Design review of an antibody Fv against 8-oxo-dGTP diphosphatase

This site on a Bacillota 8-oxo-dGTP diphosphatase poses a mixed chemical problem. An acidic loop, basic side chains and aromatic and aliphatic surfaces share one footprint, so a binder has to cover nonpolar patches without stranding charges away from water.

Target: MKQVTAAIIRQDNKVLIAQRAADDECGLLWEFPGGKLEEGETPEECITREIKEELNLDVEVIDIFTTSIYRYNSQDIKFTVFNVRLIGGNLRLNVHNQVKWVDINQLKNYNFMPADIEFVEKLVRDV

Starting Fv: VH: EVQLLESGGGLVQPGGSLRLSCAASGFTLIDFYMSWVRQAPGKGLEWVSSIIGDQAYTYYADSVKGRFTISRDNSKNTLYLQMNSLRAEDTAVYYCARGQLELFKDDPDSHVWGQGTTVTVSS VL: QAVLTQPASLSASPGASASLTCTLRSGSGLRIGNVYWYQQKPGSPPQYLLRYKSDSRKQQGSGVPSRFSGSKDASANAGILLISGLQSEDEADYYCMIIHNGVYVFGGGTKLTVL

A model of the two together, with the target as the first chain:
């Protein structure tokens, strides 16, 4: 089973969301930043690496926000979504079109990647 | 074995309507950027319309906006193109195409095309 | 607004190489990003060949021979499809495509003749 990680990065009452690159098919859709687990990597190592690679931010894993199984291309994909603390780095958009800090109650105004929709719903419910 | 099978093409008079279907197998339509692309006789490829996401975000070429409607039926795993107010310049082979929903960077083999269905708009 | 321009035709000999260009022009000065390439033979649908953004961000289509490769000419704002070791079955129409904010833009296509 393929594994994917994503991060809930909070600042006050806002979370960081990222818009996929403008030159990709999903370029208008938003996501919580993260990526695919690499060989020999723990999920915690994966999310730390992905946030650094994609955004040049340093994060520390706090705990698991949620896990889910999403069916993609006739395969089940395990998502592990972490609550993380921003501890450093300087924001640089290495792959994304843009990012936004968004109040949780405003997240439903954004078009998310299909797999991320349930994370938005949980964030809204948990407020 | 990913497959796309278009149907519903035919001969129609200007001003008429047709509904194209694209039956998908081997994957779930809702997970992908799905498109209609057409090719007029002797001409190149022209993007027509796309749909993506659970919320059915839709996109249209200016040449068809207001006349064509892309939709899907997830229970039948089928993509549709409703074509109204047809014009001679809509004459083409219409292809259903699966794009990439990039959960994984560098995911191969995401772009798949159907065999096409022919629409002829003629008086 | 964005337009992709391809030469209408190109001829090359078997065993030689062909370099197919795809030039992006726009009023806003948009720089070429990911470029997608398709092959189409008469009577058949297009077939995906590859995409190229950079040497670290590229993808070969399944079953597509390694003699097909992508590159970019940044000064010309153009994508390039290179076909080396040309074979007679490479005679086809070749289309480039880019995506900009969810919208596909196709080039006009290049007819490659292998003589």
């Amino acid at each position: 089973m393929k594994q994917v990680t994503a991060a809930i990065i909070r600042q006050d009452n806002k979370v960081l969301i990222a818009q996929r690159a403008a030159d990709d098919e999903c370029g208008l859709l938003w996501e919580f930043p993260g990526g695919k687990l690499e060989e020999g990597e723990t999920p915690e190592e994966c999310i730390t690496r992905e946030i650094k690679e994609e955004l040049n931010l340093d994060v520390e894993v706090i705990d698991i926000f949620t896990t889910s199984i999403y069916r993609y291309n006739s395969q089940d994909i395990k998502f592990t979504v972490f609550n993380v603390r921003l501890i450093g780095g300087n924001l640089r958009l290495n792959v994304h079109n843009q990012v936004k800090w968004v109040d949780i109650n405003q997240l439903k105004n954004y078009n998310f990647m299909p797999a991320d929709i349930e994370f938005v719903e949980k964030l809204v419910r948990d407020v | 074995e990913v497959q796309l099978l278009e149907s519903g093409g035919g001969l129609v008079q200007p001003g008429g309507s047709l509904r194209l279907s694209c039956a998908a197998s081997g994957f779930t339509l809702i997970d992908f950027y799905m498109s209609w692309v057409r090719q007029a006789p002797g001409k190149g490829l022209e993007w027509v319309s796309s749909i993506i996401g659970d919320q059915a975000y839709t996109y249209y070429a200016d040449s068809v906006k207001g006349r064509f409607t892309i939709s899907r039926d997830n229970s039948k795993n089928t993509l549709y193109l409703q074509m109204n107010s047809l014009r001679a310049e809509d004459t083409a082979v219409y292809y259903c195409a699966r794009g990439q929903l990039e959960l994984f960077k560098d995911d191969p083999d995401s772009h798949v095309w159907g065999q096409g269905t022919t629409v002829t708009v003629s008086s | 607004q964005a337009v992709l321009t391809q030469p209408a035709s190109l001829s090359a000999s078997p065993g030689a190489s062909a370099s197919l260009t795809c030039t992006l022009r726009s009023g806003s000065g948009l720089r070429i990003g990911n470029v997608y390439w398709y092959q189409q033979k008469p009577g058949s649908p297009p077939q995906y060949l590859l995409r190229y953004k950079s040497d670290s961000r590229k993808q070969q289509g399944s079953g597509v021979p390694s003699r097909f490769s992508g590159s970019k000419d940044a000064s010309a704002n153009a994508g390039i499809l290179l076909i080396s070791g040309l074979q007679s079955e490479d005679e086809a129409d070749y289309y480039c495509m880019i995506i900009h904010n969810g919208v596909y833009v196709f080039g006009g296509g290049t007819k490659l003749t292998v003589l």

All structures and binding effects here are model predictions, and experiments might show something different. Binder residues carry H: for the heavy chain or L: for the light chain, target residues have no prefix, and numbering is sequential along each chain. Each step is compared with the reference, the best design up to that point.

The first step combines H:E102L and H:L103I in CDR-H3, and once they are made, the predicted interaction is greatly strengthened. H:E102 makes a backbone hydrogen bond to R20 but holds its carboxylate near acidic D24. Leucine gives up both and lies lightly against C26, M113 and P114. Next door, isoleucine trades leucine's contact with Y72 for Y70, F79 and A115. Less repulsion and a better nonpolar fit are plausible causes, though their shares cannot be separated. Both changes are carried forward.

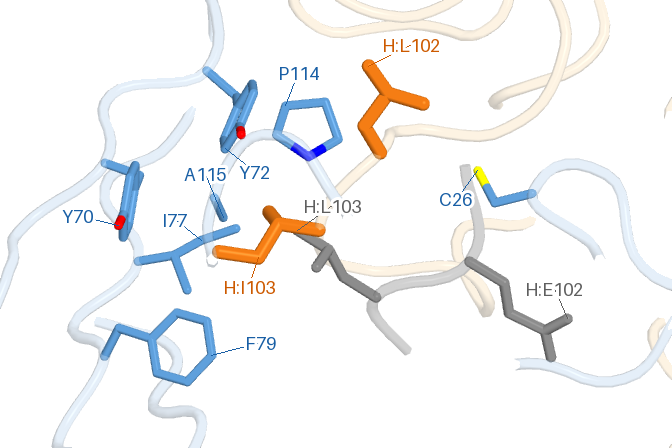
H:E102L and H:L103I near Y70, Y72, F79, P114 and A115, with old side chains gray, new ones orange and target residues blue. Here and below, any dashes link polar atoms that lie close in one sampled model; the text counts only contacts that most of the models share.

Against the reference, H:Y57D with L:Y36T likely loses on binding. In CDR-H2, H:Y57 rests against L29 and N111 and hydrogen-bonds to the F112 backbone, whereas aspartate only grazes L29 and N111. In CDR-L1, threonine loses the contact that L:Y36 makes with E25. A new salt bridge from L:R51 to E25 apparently does not make up for the missing rings, and neither change is kept.

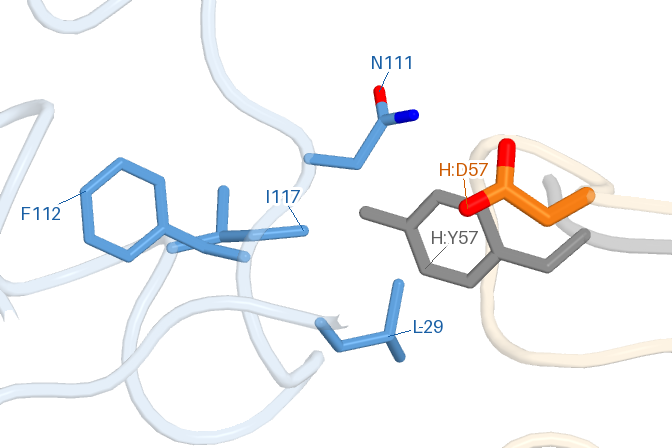
H:Y57D beside L29, N111, F112 and I117.

Note that H:M34L is expected to leave the strength of the complex about unchanged. Neither methionine nor leucine at this CDR-H1 position makes lasting contact with the target, which fits a neutral exchange of similar nonpolar side chains. The reference stands.

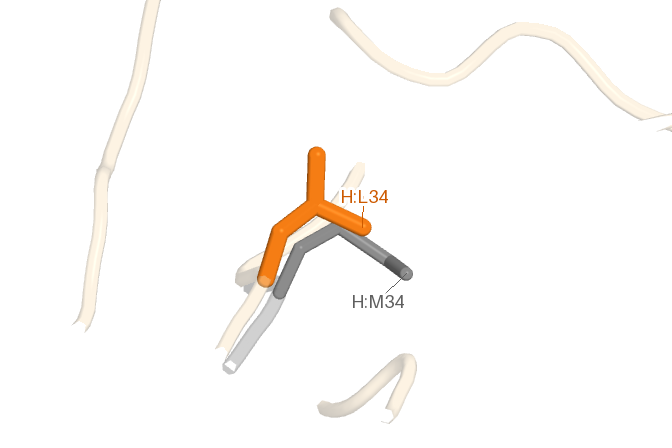
H:M34L, with no target residue near enough to draw.

If H:D31L and H:L102K are tested together, they are predicted to come out far behind the reference. In CDR-H1, leucine reaches Y70 where aspartate only brushes R71 and Y72. H:K102 replaces light nonpolar contacts with close ones to E31 and M113, a hydrogen bond to the F32 backbone and a salt bridge to D116, while H:Y33 shifts from E25 to C26. These richer contacts do not explain the loss. Stripping water from the lysine may cost more than its partners repay, but either change could be responsible, and both are dropped.

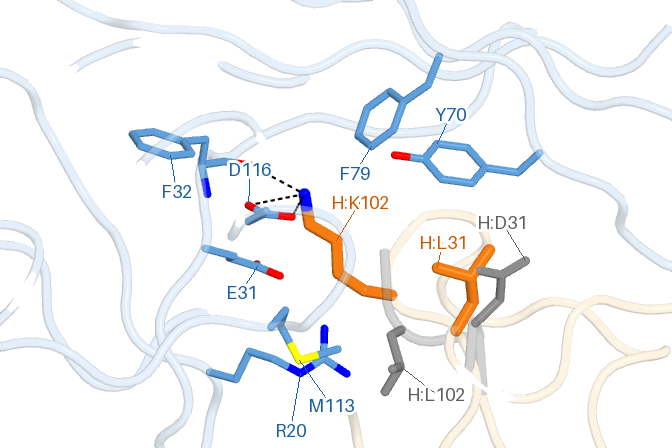
H:L102K and H:D31L near E31, F32, Y70, M113 and D116, with the old binder laid onto the new pose.

With H:G26Y and L:G33R in place, the modelled target is engaged about as well as by the reference. The CDR-H1 tyrosine stays as marginal to N73 as glycine is. The CDR-L1 arginine forms a salt bridge with D23, but L:N34 loses its backbone hydrogen bond to that residue and L:K53 no longer lies against it. This looks like an exchange of partners around D23, and the glycines stay.

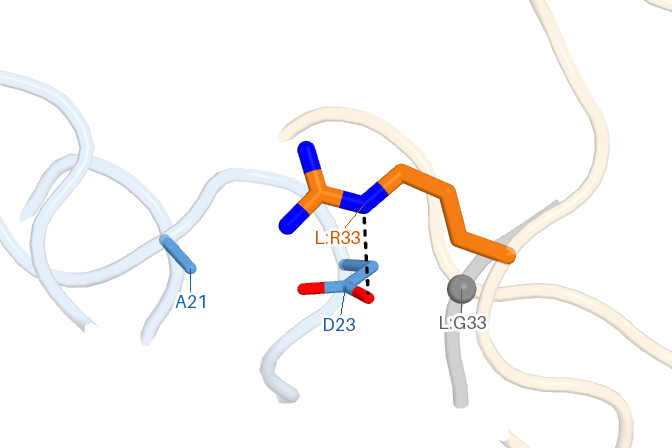
L:G33R beside A21 and D23.

Following H:I52W and H:L102Y, the complex shows severely impaired binding in the prediction. In CDR-H2, tryptophan meets the same C26, L29 and P114 as isoleucine, and H:Y102 presses on C26 and P114, which leucine only skims. H:Y57 loses its hydrogen bond to F112, and L:N101 leaves L28. Two large rings on one patch may crowd their neighbours out of position. The pair is set aside.

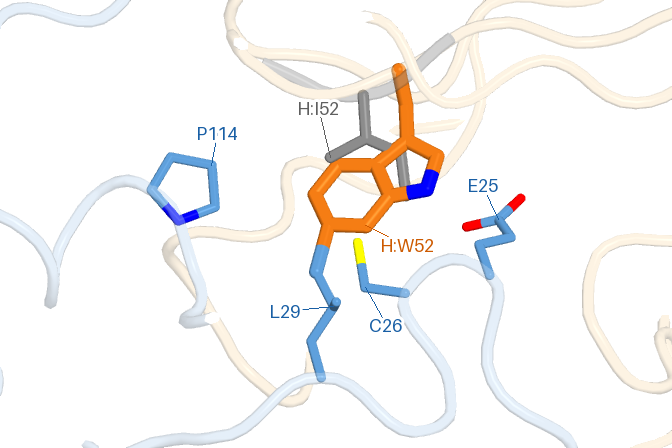
H:I52W with E25, C26, L29 and P114.

Once H:I103Y and H:K105E are made, the computed interaction is undermined. Tyrosine keeps F79 and A115, exchanges Y70 for Y72 and M113, and hydrogen-bonds to D116 and the A115 backbone. Glutamate removes lysine's like-charge approach to R20 but creates another with D24. That repulsion, or the cost of burying a hydroxyl, may outweigh the new bonds. The reference is unchanged.

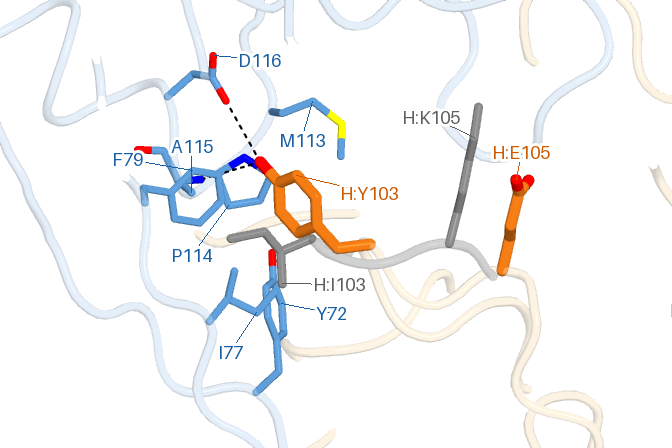
H:I103Y and H:K105E with Y72, F79, M113, A115 and D116.

Against the reference, H:T28D likely ties on binding. Neither side chain holds a steady contact from this CDR-H1 position, so the added charge probably stays in water. Threonine is retained.

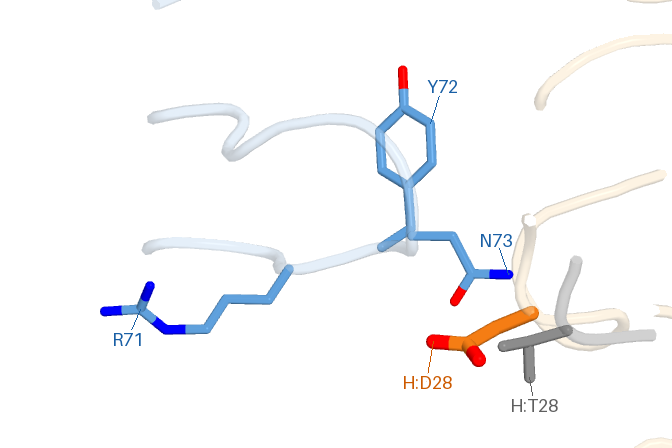
H:T28D near R71, Y72 and N73.

The neighbouring change, H:F27Y, is expected to strengthen the complex. Phenylalanine makes only glancing contact with N73, and tyrosine has no stable target partner in this model. Elsewhere, H:K105 gains a backbone hydrogen bond to K36 and H:Q100 loses contact with C26. The local contacts do not explain the gain, which may arise indirectly through loop conformation. H:F27Y joins the reference.

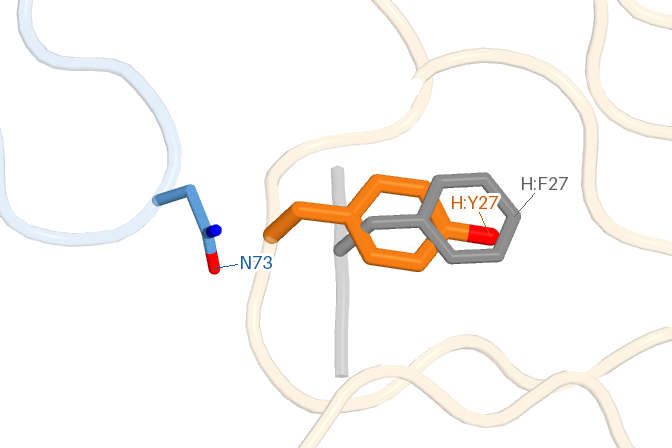
H:F27Y near N73.

If H:L101H is tested, it should come out ahead of the reference, according to the model. Both side chains lie against Y72, so the visible differences are elsewhere in CDR-H3: H:Q100 gains a hydrogen bond to E25 and H:L102 settles onto M113 and P114, although H:I103 loses I77. Histidine may seat the loop better while still covering the tyrosine. It is carried forward.

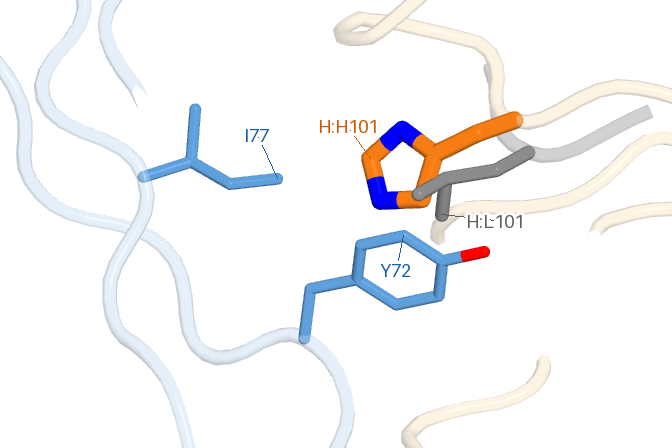
H:L101H beside Y72 and I77.

With H:H101N and H:I103L in place, the target is predicted to be engaged less well than by the reference. Asparagine stays against Y72 and adds a hydrogen bond to it, but H:Q100 loses its recently gained bond to E25. Leucine keeps Y70 and loses F79 and A115. Since leucine and isoleucine are isomers, shape may matter on this patch, though the step does not isolate it. Neither change is adopted.

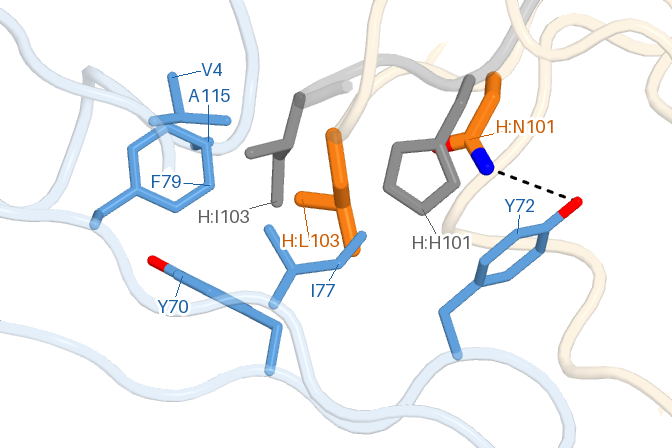
H:H101N and H:I103L with Y70, Y72, F79 and A115.

Following H:Y27F and H:Q55R, the complex shows essentially unchanged computed binding. Restoring phenylalanine removes only a faint contact with N73 seen in the current reference. In CDR-H2, glutamine has no steady partner, while arginine lies along I117 and forms a salt bridge with E121. Meanwhile, H:K105 loses its salt bridge to E31. Arginine could be offsetting the reversal of a favorable change, but it is not tried alone. The reference stands.

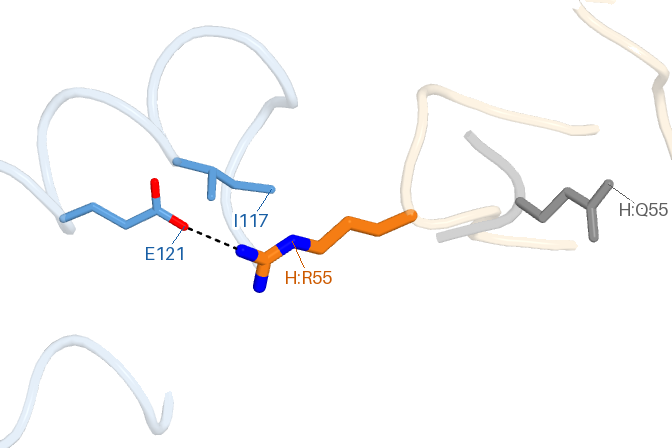
H:Q55R near I117 and E121, with the old binder laid onto the new pose.

Once L:K53Y is made in CDR-L2, the predicted interaction is preserved at about the level of the reference. Lysine lies against D23 and forms a salt bridge, whereas tyrosine hardly reaches it. L:N34 gains a hydrogen bond to D23, which may compensate, and salt bridges open to water often contribute little. Lysine stays.

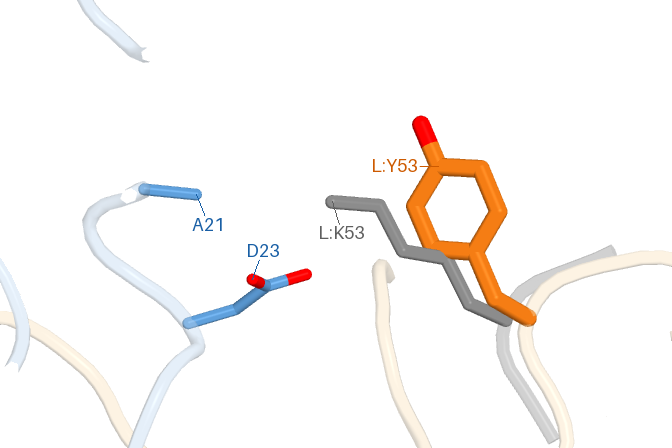
L:K53Y beside A21 and D23.

Against the reference, H:Y57F with H:K105V likely loses heavily on binding. Phenylalanine still covers L29 and N111, but without the hydroxyl it loses F112 and the hydrogen bond to its backbone. Valine keeps the backbone bond to K36 while giving up the salt bridge to E31 and the contact with R20. The lost interactions seem to outweigh any relief of repulsion near R20, though the damage cannot be assigned to one change. Both are discarded.

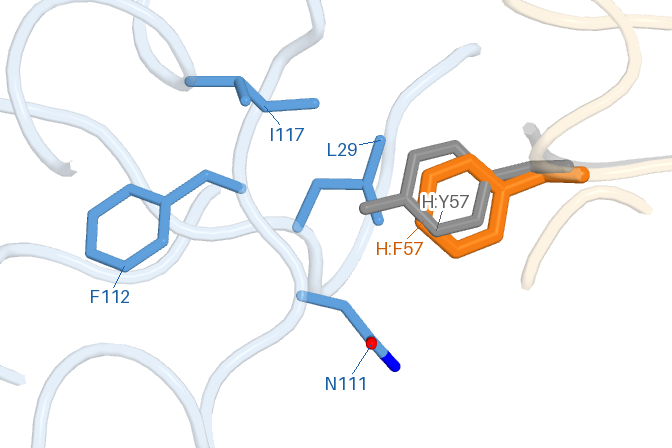
H:Y57F beside L29, N111, F112 and I117.

Note that L:G102D in CDR-L3 is expected to leave the complex about as strong as before. Glycine skirts A22, D24, E25 and G27, while aspartate hydrogen-bonds to the G27 backbone. H:Q100 loses hydrogen bonds to D24 and E25, so gains and losses along the acidic loop may cancel. The change is not kept.

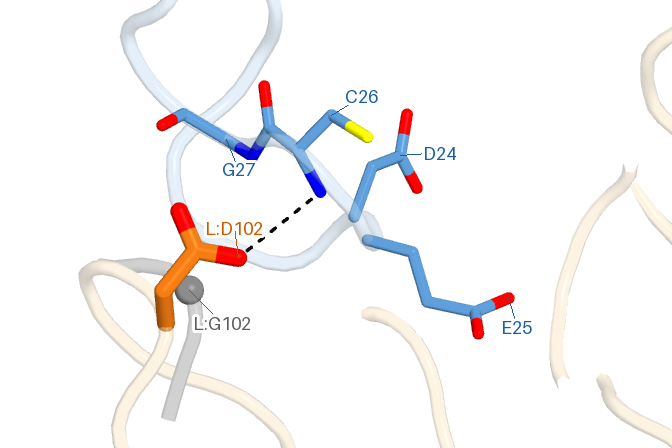
L:G102D with D24, E25, C26 and G27.

The best design overall carries H:F27Y, H:L101H, H:E102L and H:L103I. It is predicted to bind far better than the start, and its interface is modelled with confidence.

Final Fv: VH: EVQLLESGGGLVQPGGSLRLSCAASGYTLIDFYMSWVRQAPGKGLEWVSSIIGDQAYTYYADSVKGRFTISRDNSKNTLYLQMNSLRAEDTAVYYCARGQHLIFKDDPDSHVWGQGTTVTVSS VL: QAVLTQPASLSASPGASASLTCTLRSGSGLRIGNVYWYQQKPGSPPQYLLRYKSDSRKQQGSGVPSRFSGSKDASANAGILLISGLQSEDEADYYCMIIHNGVYVFGGGTKLTVL

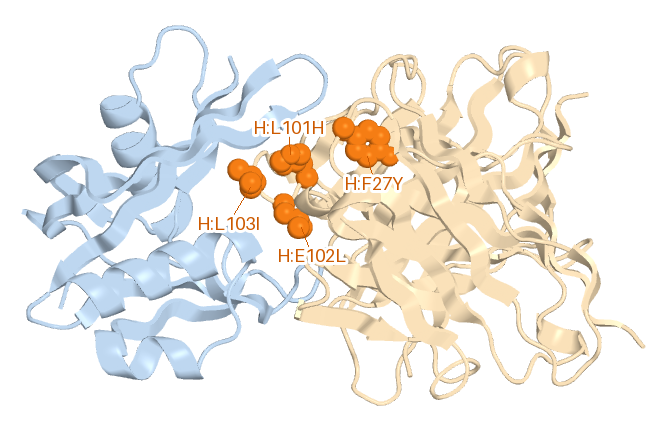
The whole final complex, with the target pale blue, the binder pale orange and side chains that differ from the start as orange spheres.

The predictions favor an interface centred on CDR-H3. They prefer histidine at H:101 against Y72, a medium-sized uncharged leucine at H:102 on M113 and P114, and isoleucine at H:103 across Y70, F79 and A115. H:F104, never varied, covers K2, V4, K36 and I77, and H:K105 pairs with E31. Outside that loop, they favor compact H:I52, both the ring and the hydroxyl of H:Y57, and tyrosine at H:27, whose benefit seems indirect. H:Q100, H:Y33 and the light chain hold the acidic D23 to E25 stretch, where new polar contacts bring no net predicted gain.

The predictions argue against charge at H:102, bulky rings at H:52 and H:102 together, and replacing H:Y57, H:I103 or H:K105, although each warning rests on paired changes. Overall, they favor closely fitted nonpolar side chains that preserve the existing polar network over extra salt bridges and hydrogen bonds.